# Fitting an antibody to an acyl carrier protein

A glutamate just past the end of a helix marked the site on this target, the acyl carrier protein of a Gemmatimonadales bacterium. Both chains of the starting antibody Fv converged on it.

Target sequence: MGDESRISSRVRQLLAQVLDVPPDSIGPGFSADSTGGWTSLNHLMLVSQLESEFEVVFSNQEIGELTSFTAIIEALGRRLDAGT

Starting design: VH: QVQLQQSDAELVKPGASVKISCKASGYPNNRPYFHWVKQKPEQGLEWIGYIMLLFGFTKYNEKFKGKATLTADKSSSTAYMQLNSLTSEDSAVYFCKMIPLSYWGQGTTLTVSS VL: DIVMTQSQKFMSTSLGNRVSVTCKASQNIGSLVAWFQQKPGQSPKTLIYSASRRYSGVPDRFTGSGSGTDFTLTINNVQSEDLAEYFCQQNYNGTITFGGGTKLEIK

This is the structural model for those sequences.
């Protein structure tokens, strides 16, 4: 992923804000399975903020897969790099 | 194809209120943010705020809190901006802008005249 | 608030030339910059997002570059229809601020 540190930093901030958790708690293993605050409501809020922030639109299949810090980084990388 | 259709131009007196609409068609989902932007001649563009269509959450530029109220109707994909206590300083063209995909409405001209 | 500064309000060029419009952010905003074009009496049209990504249908003579605080929109092979005002926009952290605009003229 190009600019991964920049993308990763921003994704961490968005996750922390939406889920109301410390940014430092968000590492490679952070996922919907590892936290109780990743509700369906917060998931759709997160997806919408990712779409707004990065100017991308995710498919329904992608939305179902955006359930971890790493998965989000990979999906954004694909969307942002595919524009080249 | 996505289109944003705004309501017609308004000519109003000082002290009145106005409600401007922005209807989206052709957008593939119900998650866009509708942003509102003010443009006066010679003064550039000012961001007013947004409303998120899906959940109705809003965020305002502090300058416009109390002046603007943003609402939306999810079933019709229509965003609304109400402007209160109008003065000549509110005379401008107002645009809605959809994010993501950055579509712009055609603009609504508001003229506040005594 | 993040201030976006376009230091040149007017630029003049000739058809076929290259012109660069600059924009400076008051803080590091990564690549979260868009550029748009506005012709008199028209609504804005988005050209570039994420600093360098071209929107569909935008001619490839428009290119964007930069990251952090310094951003550039470059118009290669300027055409008569490129006479317009150009604005940068930031959307870091969900808010929007605009540059003051740069009007492009043909000599």
């Amino acid at each position: 992923m190009g600019d991964e540190s920049r993308i990763s930093s921003r994704v961490r901030q968005l996750l922390a804000q939406v889920l109301d958790v410390p940014p430092d708690s968000i590492g490679p293993g952070f996922s919907a399975d590892s936290t109780g605050g990743w509700t369906s409501l917060n998931h759709l809020m997160l997806v919408s903020q990712l779409e707004s922030e990065f100017e991308v639109v995710f498919s329904n299949q992608e939305i179902g897969e955006l359930t971890s810090f790493t998965a989000i980084i990979e999906a954004l990388g694909r969307r942002l790099d595919a524009g080249t | 194809q996505v289109q944003l259709q705004q309501s017609d131009a308004e000519l109003v007196k000082p002290g009145a209120s106005v409600k401007i609409s922005c209807k989206a068609s052709g957008y593939p989902n119900n998650r866009p943010y509708f942003h509102w932007v003010k443009q006066k001649p010679e003064q550039g563009l000012e961001w007013i705020g947004y409303i998120m269509l899906l959940f109705g959450f809003t965020k305002y530029n502090e300058k416009f809190k109390g002046k603007a109220t943003l609402t939306a109707d999810k079933s019709s994909s229509t965003a609304y901006m109400q402007l209160n206590s109008l003065t000549s300083e509110d005379s401008a063209v107002y645009f809605c802008k959809m994010i993501p995909l950055s579509y712009w409405g055609q603009g609504t001209t508001l003229t506040v005249s005594s | 608030d993040i201030v976006m500064t376009q230091s040149q309000k007017f630029m003049s060029t000739s058809l076929g030339n290259r012109v660069s419009v600059t924009c400076k952010a008051s803080q590091n905003i990564g690549s979260l910059v868009a550029w748009f074009q506005q012709k008199p009496g028209q609504s804005p049209k988005t050209l570039i997002y994420s600093a360098s990504r071209r929107y569909s249908g935008v001619p490839d003579r428009f290119t964007g570059s930069g990251s952090g605080t310094d951003f550039t929109l470059t118009i290669n092979n300027v055409q008569s229809e490129d006479l317009a005002e150009y604005f940068c926009q930031q959307n870091y952290n969900g808010t929007i601020t605009f540059g003051g605009g740069t009007k492009l003229e043909i000599k």

All structures and effects described here came from computation, and none was checked at the bench. Numbering runs sequentially along each chain, not by an antibody scheme.

That glutamate, Glu55, formed hydrogen bonds with heavy-chain Leu101 and Ser102 and light-chain Tyr55. Heavy-chain Arg31 made a salt bridge with target Glu51, while heavy-chain Phe55 covered a hydrophobic patch.

## Step 1: light-chain G30Y and N93G

Gly30 in CDR-L1 grazed target Arg6, and Asn93 in CDR-L3 hydrogen-bonded to target Arg10. The pair badly underperformed the starting design in silico and was dropped. No reliable complex emerged. Glycine may have cost a bond and loosened CDR-L3, but the two effects could not be separated.

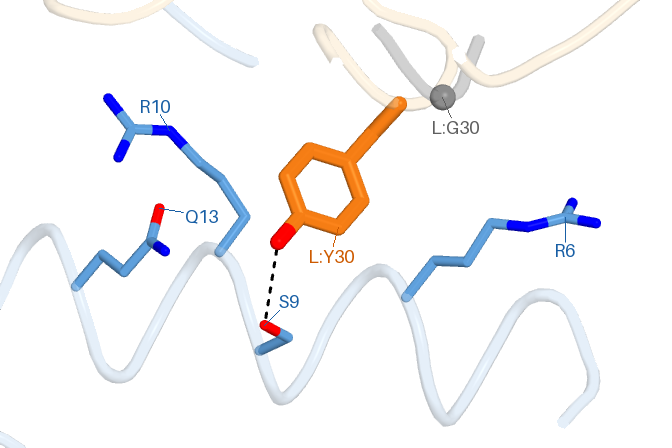
Light-chain G30Y near target Arg6, Arg10 and Gln13, with the old side chain gray, the new one orange and the target blue. Here and below, any dashes link polar atoms that lie close in one sampled model; the discussion ignores those that don't recur across predictions.

## Step 2: heavy-chain M52V

Met52 in CDR-H2 lightly touched target Met45 and Ser48. The predicted effect was strongly negative. The variant could not be placed with confidence; perhaps valine, short and branched near the backbone, fitted this space poorly.

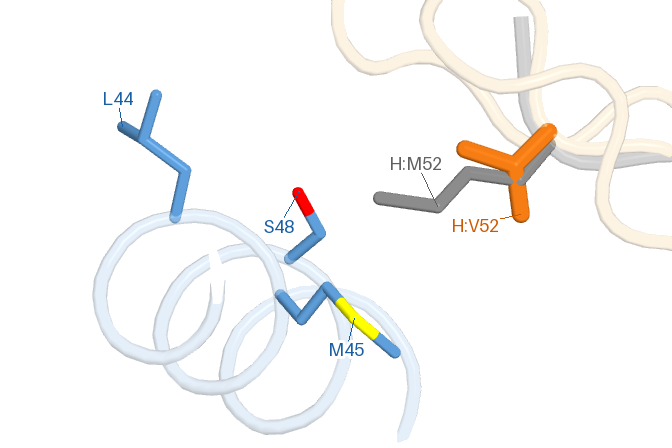
Heavy-chain M52V, overlaid on the earlier pose, near target Leu44, Met45 and Ser48.

## Step 3: heavy-chain Y27L and light-chain Y55I

Tyr27 in CDR-H1 brushed target Val57, while Tyr55 in CDR-L2 bonded to target Glu55. These substitutions were expected to hurt, so the starting design remained the current lead. With two aromatic rings gone and the pose uncertain, the cause stayed open.

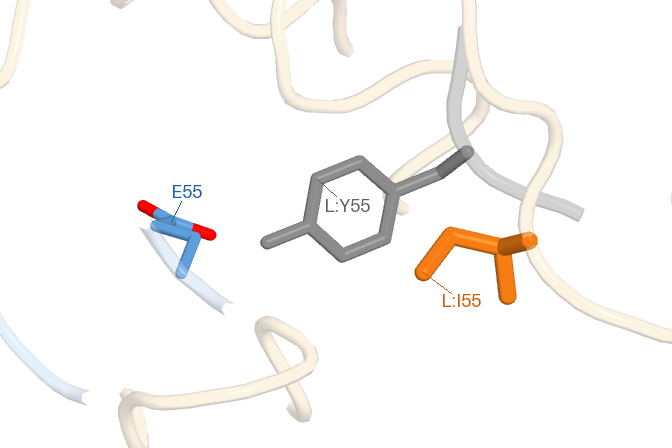
Light-chain Y55I beside target Glu55.

## Step 4: light-chain G94N

Gly94 in CDR-L3 made only passing contact with target Glu53. The variant outperformed the starting design in silico and became the current lead. Asn94 hydrogen-bonded to target Ser52, suggesting that its amide reached a polar partner that glycine could not.

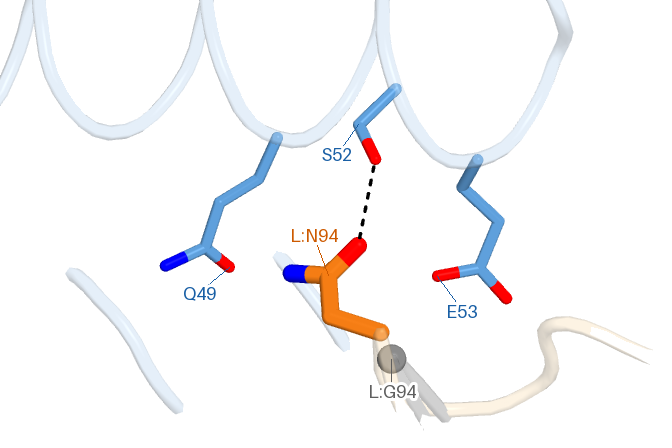
Light-chain G94N near target Gln49, Ser52 and Glu53.

## Step 5: heavy-chain Y33S and light-chain L32G

Tyr33 in CDR-H1 lay against target Ser48 and Ser52, and Leu32 in CDR-L1 skimmed target Glu53. Together the substitutions were expected to hurt greatly. Both smaller residues made only faint contact, and heavy-chain Leu54 and light-chain Asn91 and Tyr92 lost contacts too. Removing so much bulk probably unsettled the wider interface.

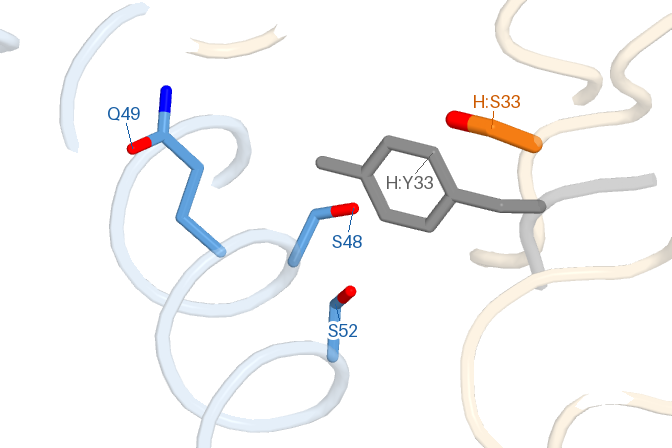
Heavy-chain Y33S near target Ser48, Gln49 and Ser52.

## Step 6: heavy-chain N29K and light-chain R53L

Asn29 in CDR-H1 just reached target Val57; Arg53 in CDR-L2 rested on target Leu80 and bonded to its backbone. In silico, this pair underperformed by a wide margin. Lys29 found no stable partner, Leu53 hardly met Leu80, and heavy-chain Leu54 left target Leu44. Leucine's lack of a side-chain hydrogen-bond donor may have contributed.

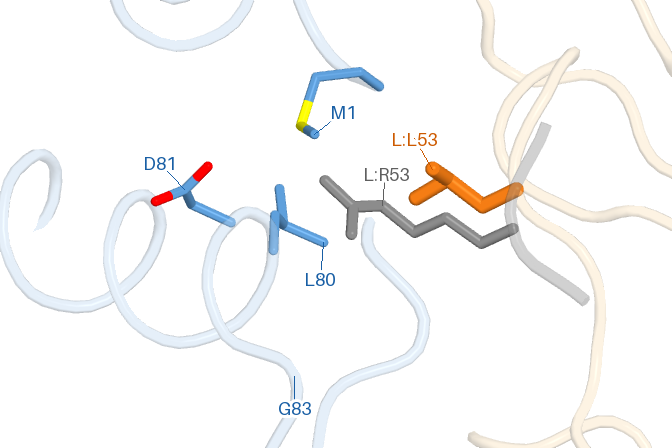
Light-chain R53L near target Leu80, Asp81 and Gly83.

## Step 7: heavy-chain Y33F

This substitution removed only the hydroxyl from the ring lying on target Ser48 and Ser52. Its predicted effect was sharply negative, and no dependable pose remained. The hydroxyl plausibly suited this polar surface, although no specific hydrogen bond had been identified.

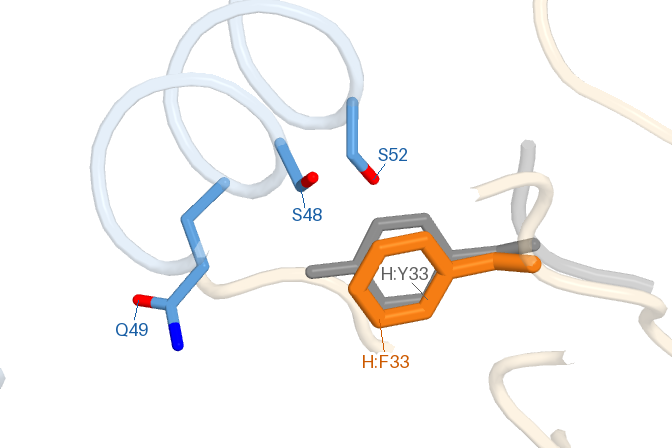
Heavy-chain Y33F, overlaid on the earlier pose, near target Ser48, Gln49 and Ser52.

## Step 8: heavy-chain F57I and L101G

Phe57 in CDR-H2 pressed on target Met45. Leu101 in CDR-H3 covered target Val57 and bonded to Glu55 through its own backbone. The variant severely underperformed in silico, with no trustworthy pose. Reduced hydrophobic contact at either position, or a floppier CDR-H3, could have been responsible.

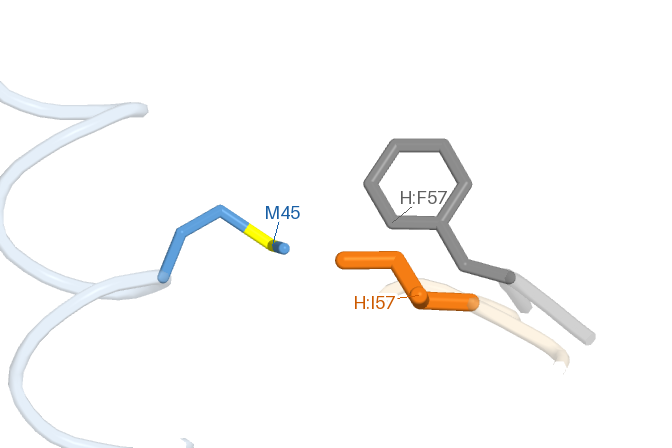
Heavy-chain F57I, overlaid on the earlier pose, beside target Met45.

## Step 9: light-chain L32A

Leu32, which only skimmed target Glu53, was now shortened on its own. Alanine was expected to hurt substantially. The pose became uncertain, and so slight an original contact did not explain the loss.

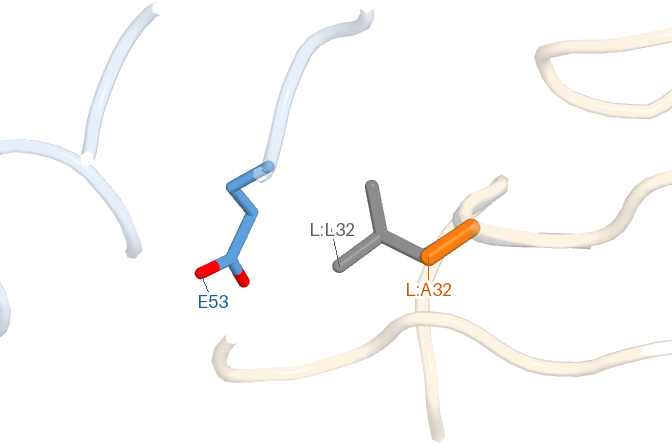
Light-chain L32A, overlaid on the earlier pose, beside target Glu53.

## Step 10: heavy-chain N29T and F55H

Asn29 grazed target Val57, whereas Phe55 in CDR-H2 covered target Leu41, Leu44 and Met45. A large negative effect was predicted, without a reliable complex. Polar histidine probably suited that greasy patch poorly, though the threonine could not be cleared of blame.

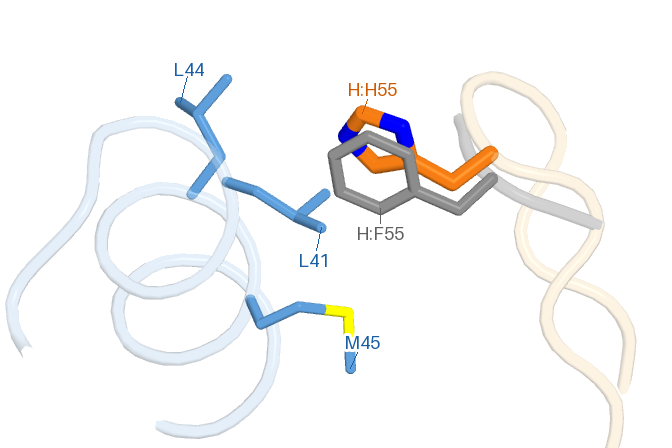
Heavy-chain F55H, overlaid on the earlier pose, near target Leu41, Leu44 and Met45.

## Step 11: light-chain G30Y and S31L

In CDR-L1, Gly30 and Ser31 scarcely reached target Arg6 and Asp3, respectively. The pair was expected to help and joined G94N in the current lead. Tyr30 lay along target Ser9, Arg10 and Gln13, hydrogen-bonding to the last. Leu31 met target Arg6, and light-chain Leu32 gained contact with Arg10.

The larger side chains apparently filled unused space along the helix, where arginines offer long carbon stems as well as charge. In hindsight, this cast suspicion on N93G in step 1.

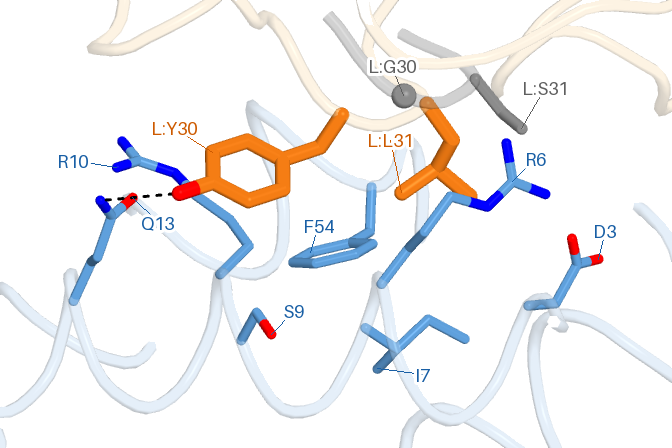
Light-chain G30Y and S31L near target Arg6, Ser9, Arg10 and Gln13.

## Step 12: light-chain Y49F

Framework Tyr49 leaned on target Glu55 and bonded to the backbone of target Gly83. The predicted effect was neutral, and tyrosine stayed. Phe49 kept the Glu55 contact without the bond, so this hydroxyl seemed dispensable. Elsewhere, heavy-chain Pro100 gained target Val57 while light-chain Tyr30 lost target Ser9.

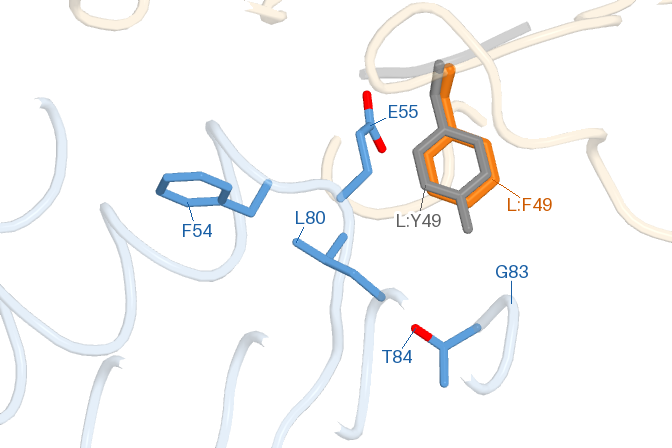
Light-chain Y49F near target Glu55, Leu80 and Gly83.

## Step 13: light-chain S50N

Ser50 in CDR-L2 sat at the edge of target Phe54 and Leu80. The variant roughly matched the current lead in silico and was not kept. Asn50 settled against Phe54 and bonded to its backbone, gains perhaps offset by the cost of stripping water from an amide.

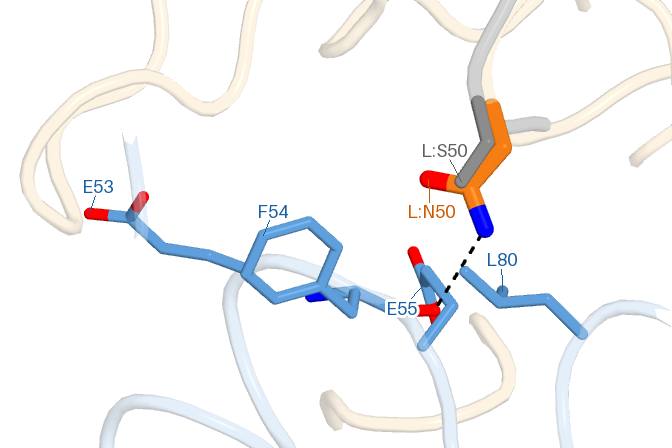
Light-chain S50N near target Phe54 and Leu80.

## Step 14: light-chain Y92L and N93G

In CDR-L3, Tyr92 lay on target Arg10 and bonded to it and Gln13. Asn93 now bonded to target Gln17 and, through its own backbone, to target Glu53. Replacing both was expected to hurt severely. No convincing pose survived, plausibly because neither new residue offered side-chain hydrogen bonds.

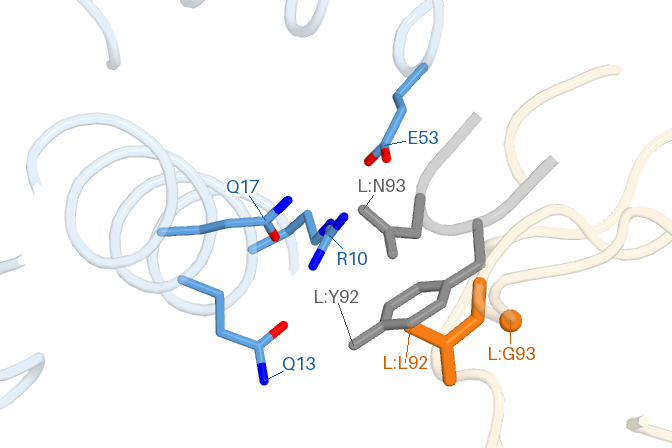
Light-chain Y92L and N93G, overlaid on the earlier pose, near target Arg10, Gln13, Gln17 and Glu53.

## Step 15: light-chain S56E

Ser56 in CDR-L2 had no lasting target contact. Little change was predicted, and serine was retained. Glutamate found no partner either, so its charge presumably stayed in solvent.

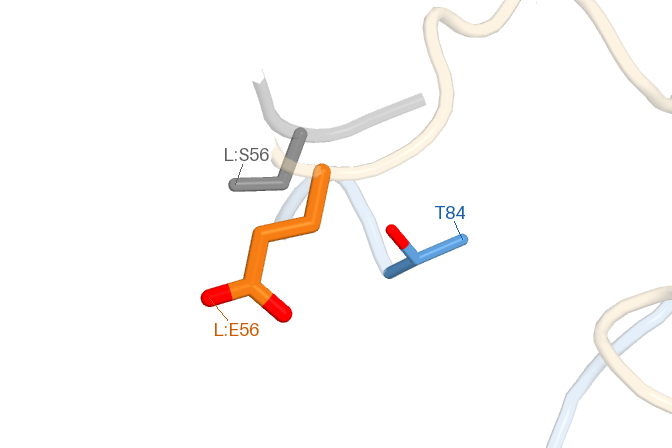
Light-chain S56E with target Thr84.

## Step 16: light-chain L32S and Y55H

Leu32 now nestled against target Arg10 and Glu53, while Tyr55 bonded to target Glu55. The pair performed about level with the current lead in silico and was set aside. Ser32 bonded to both the backbone and side chain of Glu53, whereas His55 lost touch with the target.

Light-chain Ser67 and heavy-chain Tyr27 gained contacts as light-chain Tyr30 and Arg53 each lost one. Serine's hydroxyl may have compensated for lost bulk in a way alanine could not.

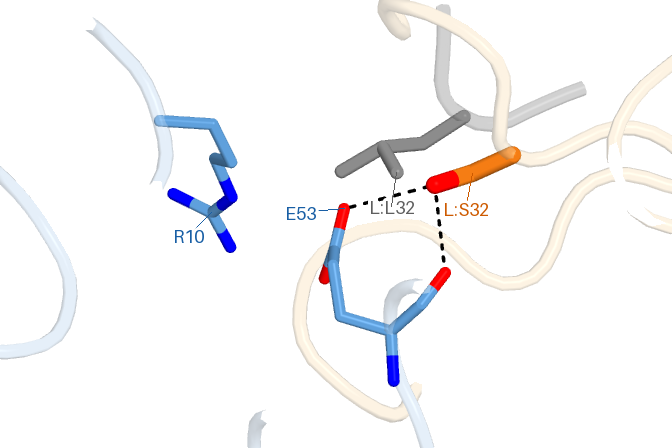
Light-chain L32S near target Arg10 and Glu53.

## Step 17: light-chain Y30R and Y92F

Both tyrosines rested on target Arg10 and bonded to target Gln13, with Tyr92 also bonding to Arg10. The predicted effect was heavily negative, and the pose was unresolved. Charge repulsion from the target's arginines and the lost hydroxyls were both plausible causes.

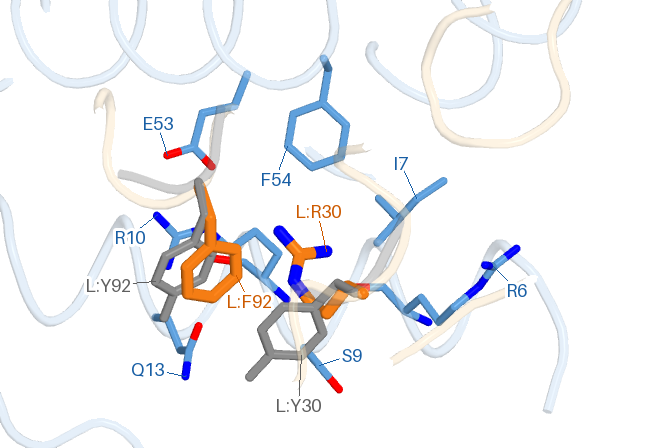
Light-chain Y30R and Y92F, overlaid on the earlier pose, near target Arg6, Arg10 and Gln13.

## Step 18: heavy-chain M52L and light-chain I96L

Met52 by now sat against target Met45, while Ile96 in CDR-L3 had no persistent target contact. The predicted effect was positive, and both substitutions were kept. Leu52 contacted target Met45 and Ser48; Leu96 stayed off the target. Leucine branches farther out than valine and probably fitted better, though an indirect contribution from Leu96 remained possible.

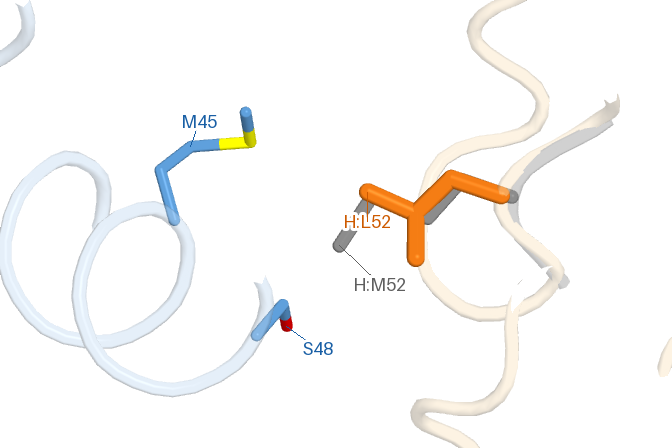
Heavy-chain M52L near target Met45 and Ser48.

## What the predictions favored

The best design came from step 18 and far outperformed the start in silico. It carried heavy-chain M52L and light-chain G30Y, S31L, G94N and I96L.

Final design: VH: QVQLQQSDAELVKPGASVKISCKASGYPNNRPYFHWVKQKPEQGLEWIGYILLLFGFTKYNEKFKGKATLTADKSSSTAYMQLNSLTSEDSAVYFCKMIPLSYWGQGTTLTVSS VL: DIVMTQSQKFMSTSLGNRVSVTCKASQNIYLLVAWFQQKPGQSPKTLIYSASRRYSGVPDRFTGSGSGTDFTLTINNVQSEDLAEYFCQQNYNNTLTFGGGTKLEIK

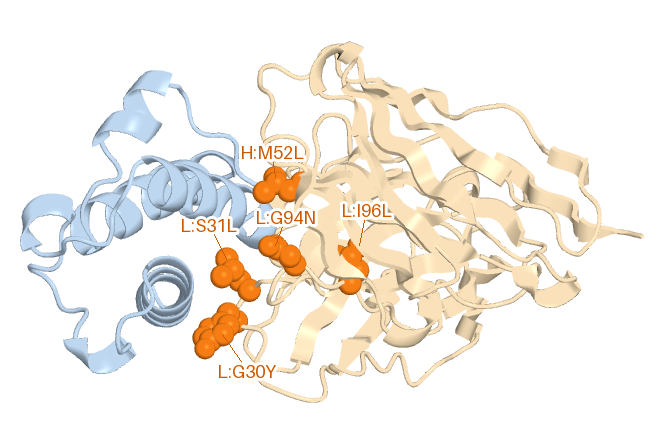
The final complex, with the target pale blue, the binder pale orange and the substituted side chains as orange spheres.

The predictions favored hydrophobic cover for target Leu41, Leu44 and Met45, supplied by heavy-chain Leu52, Leu54, Phe55 and Phe57. Target Ser48 and Ser52 suited heavy-chain Tyr33, hydroxyl included, with light-chain Asn94 adding a bond to Ser52. Heavy-chain Arg31 paired with target Glu51, and CDR-H3 held target Glu55. Around target Arg10 and Gln13, light-chain Tyr30 and Tyr92 provided the preferred combination of broad rings and hydrogen-bonding tips.

The clearest things to avoid were heavy-chain Val52 and Phe33 and light-chain Ala32. Paired substitutions also argued, less directly, against histidine on the hydrophobic patch, arginine beside the target's arginines, and glycine in place of contacting loop residues. Predicted binding improved when the existing anchors stayed and lightly engaged positions gained side chains that matched the surface opposite them.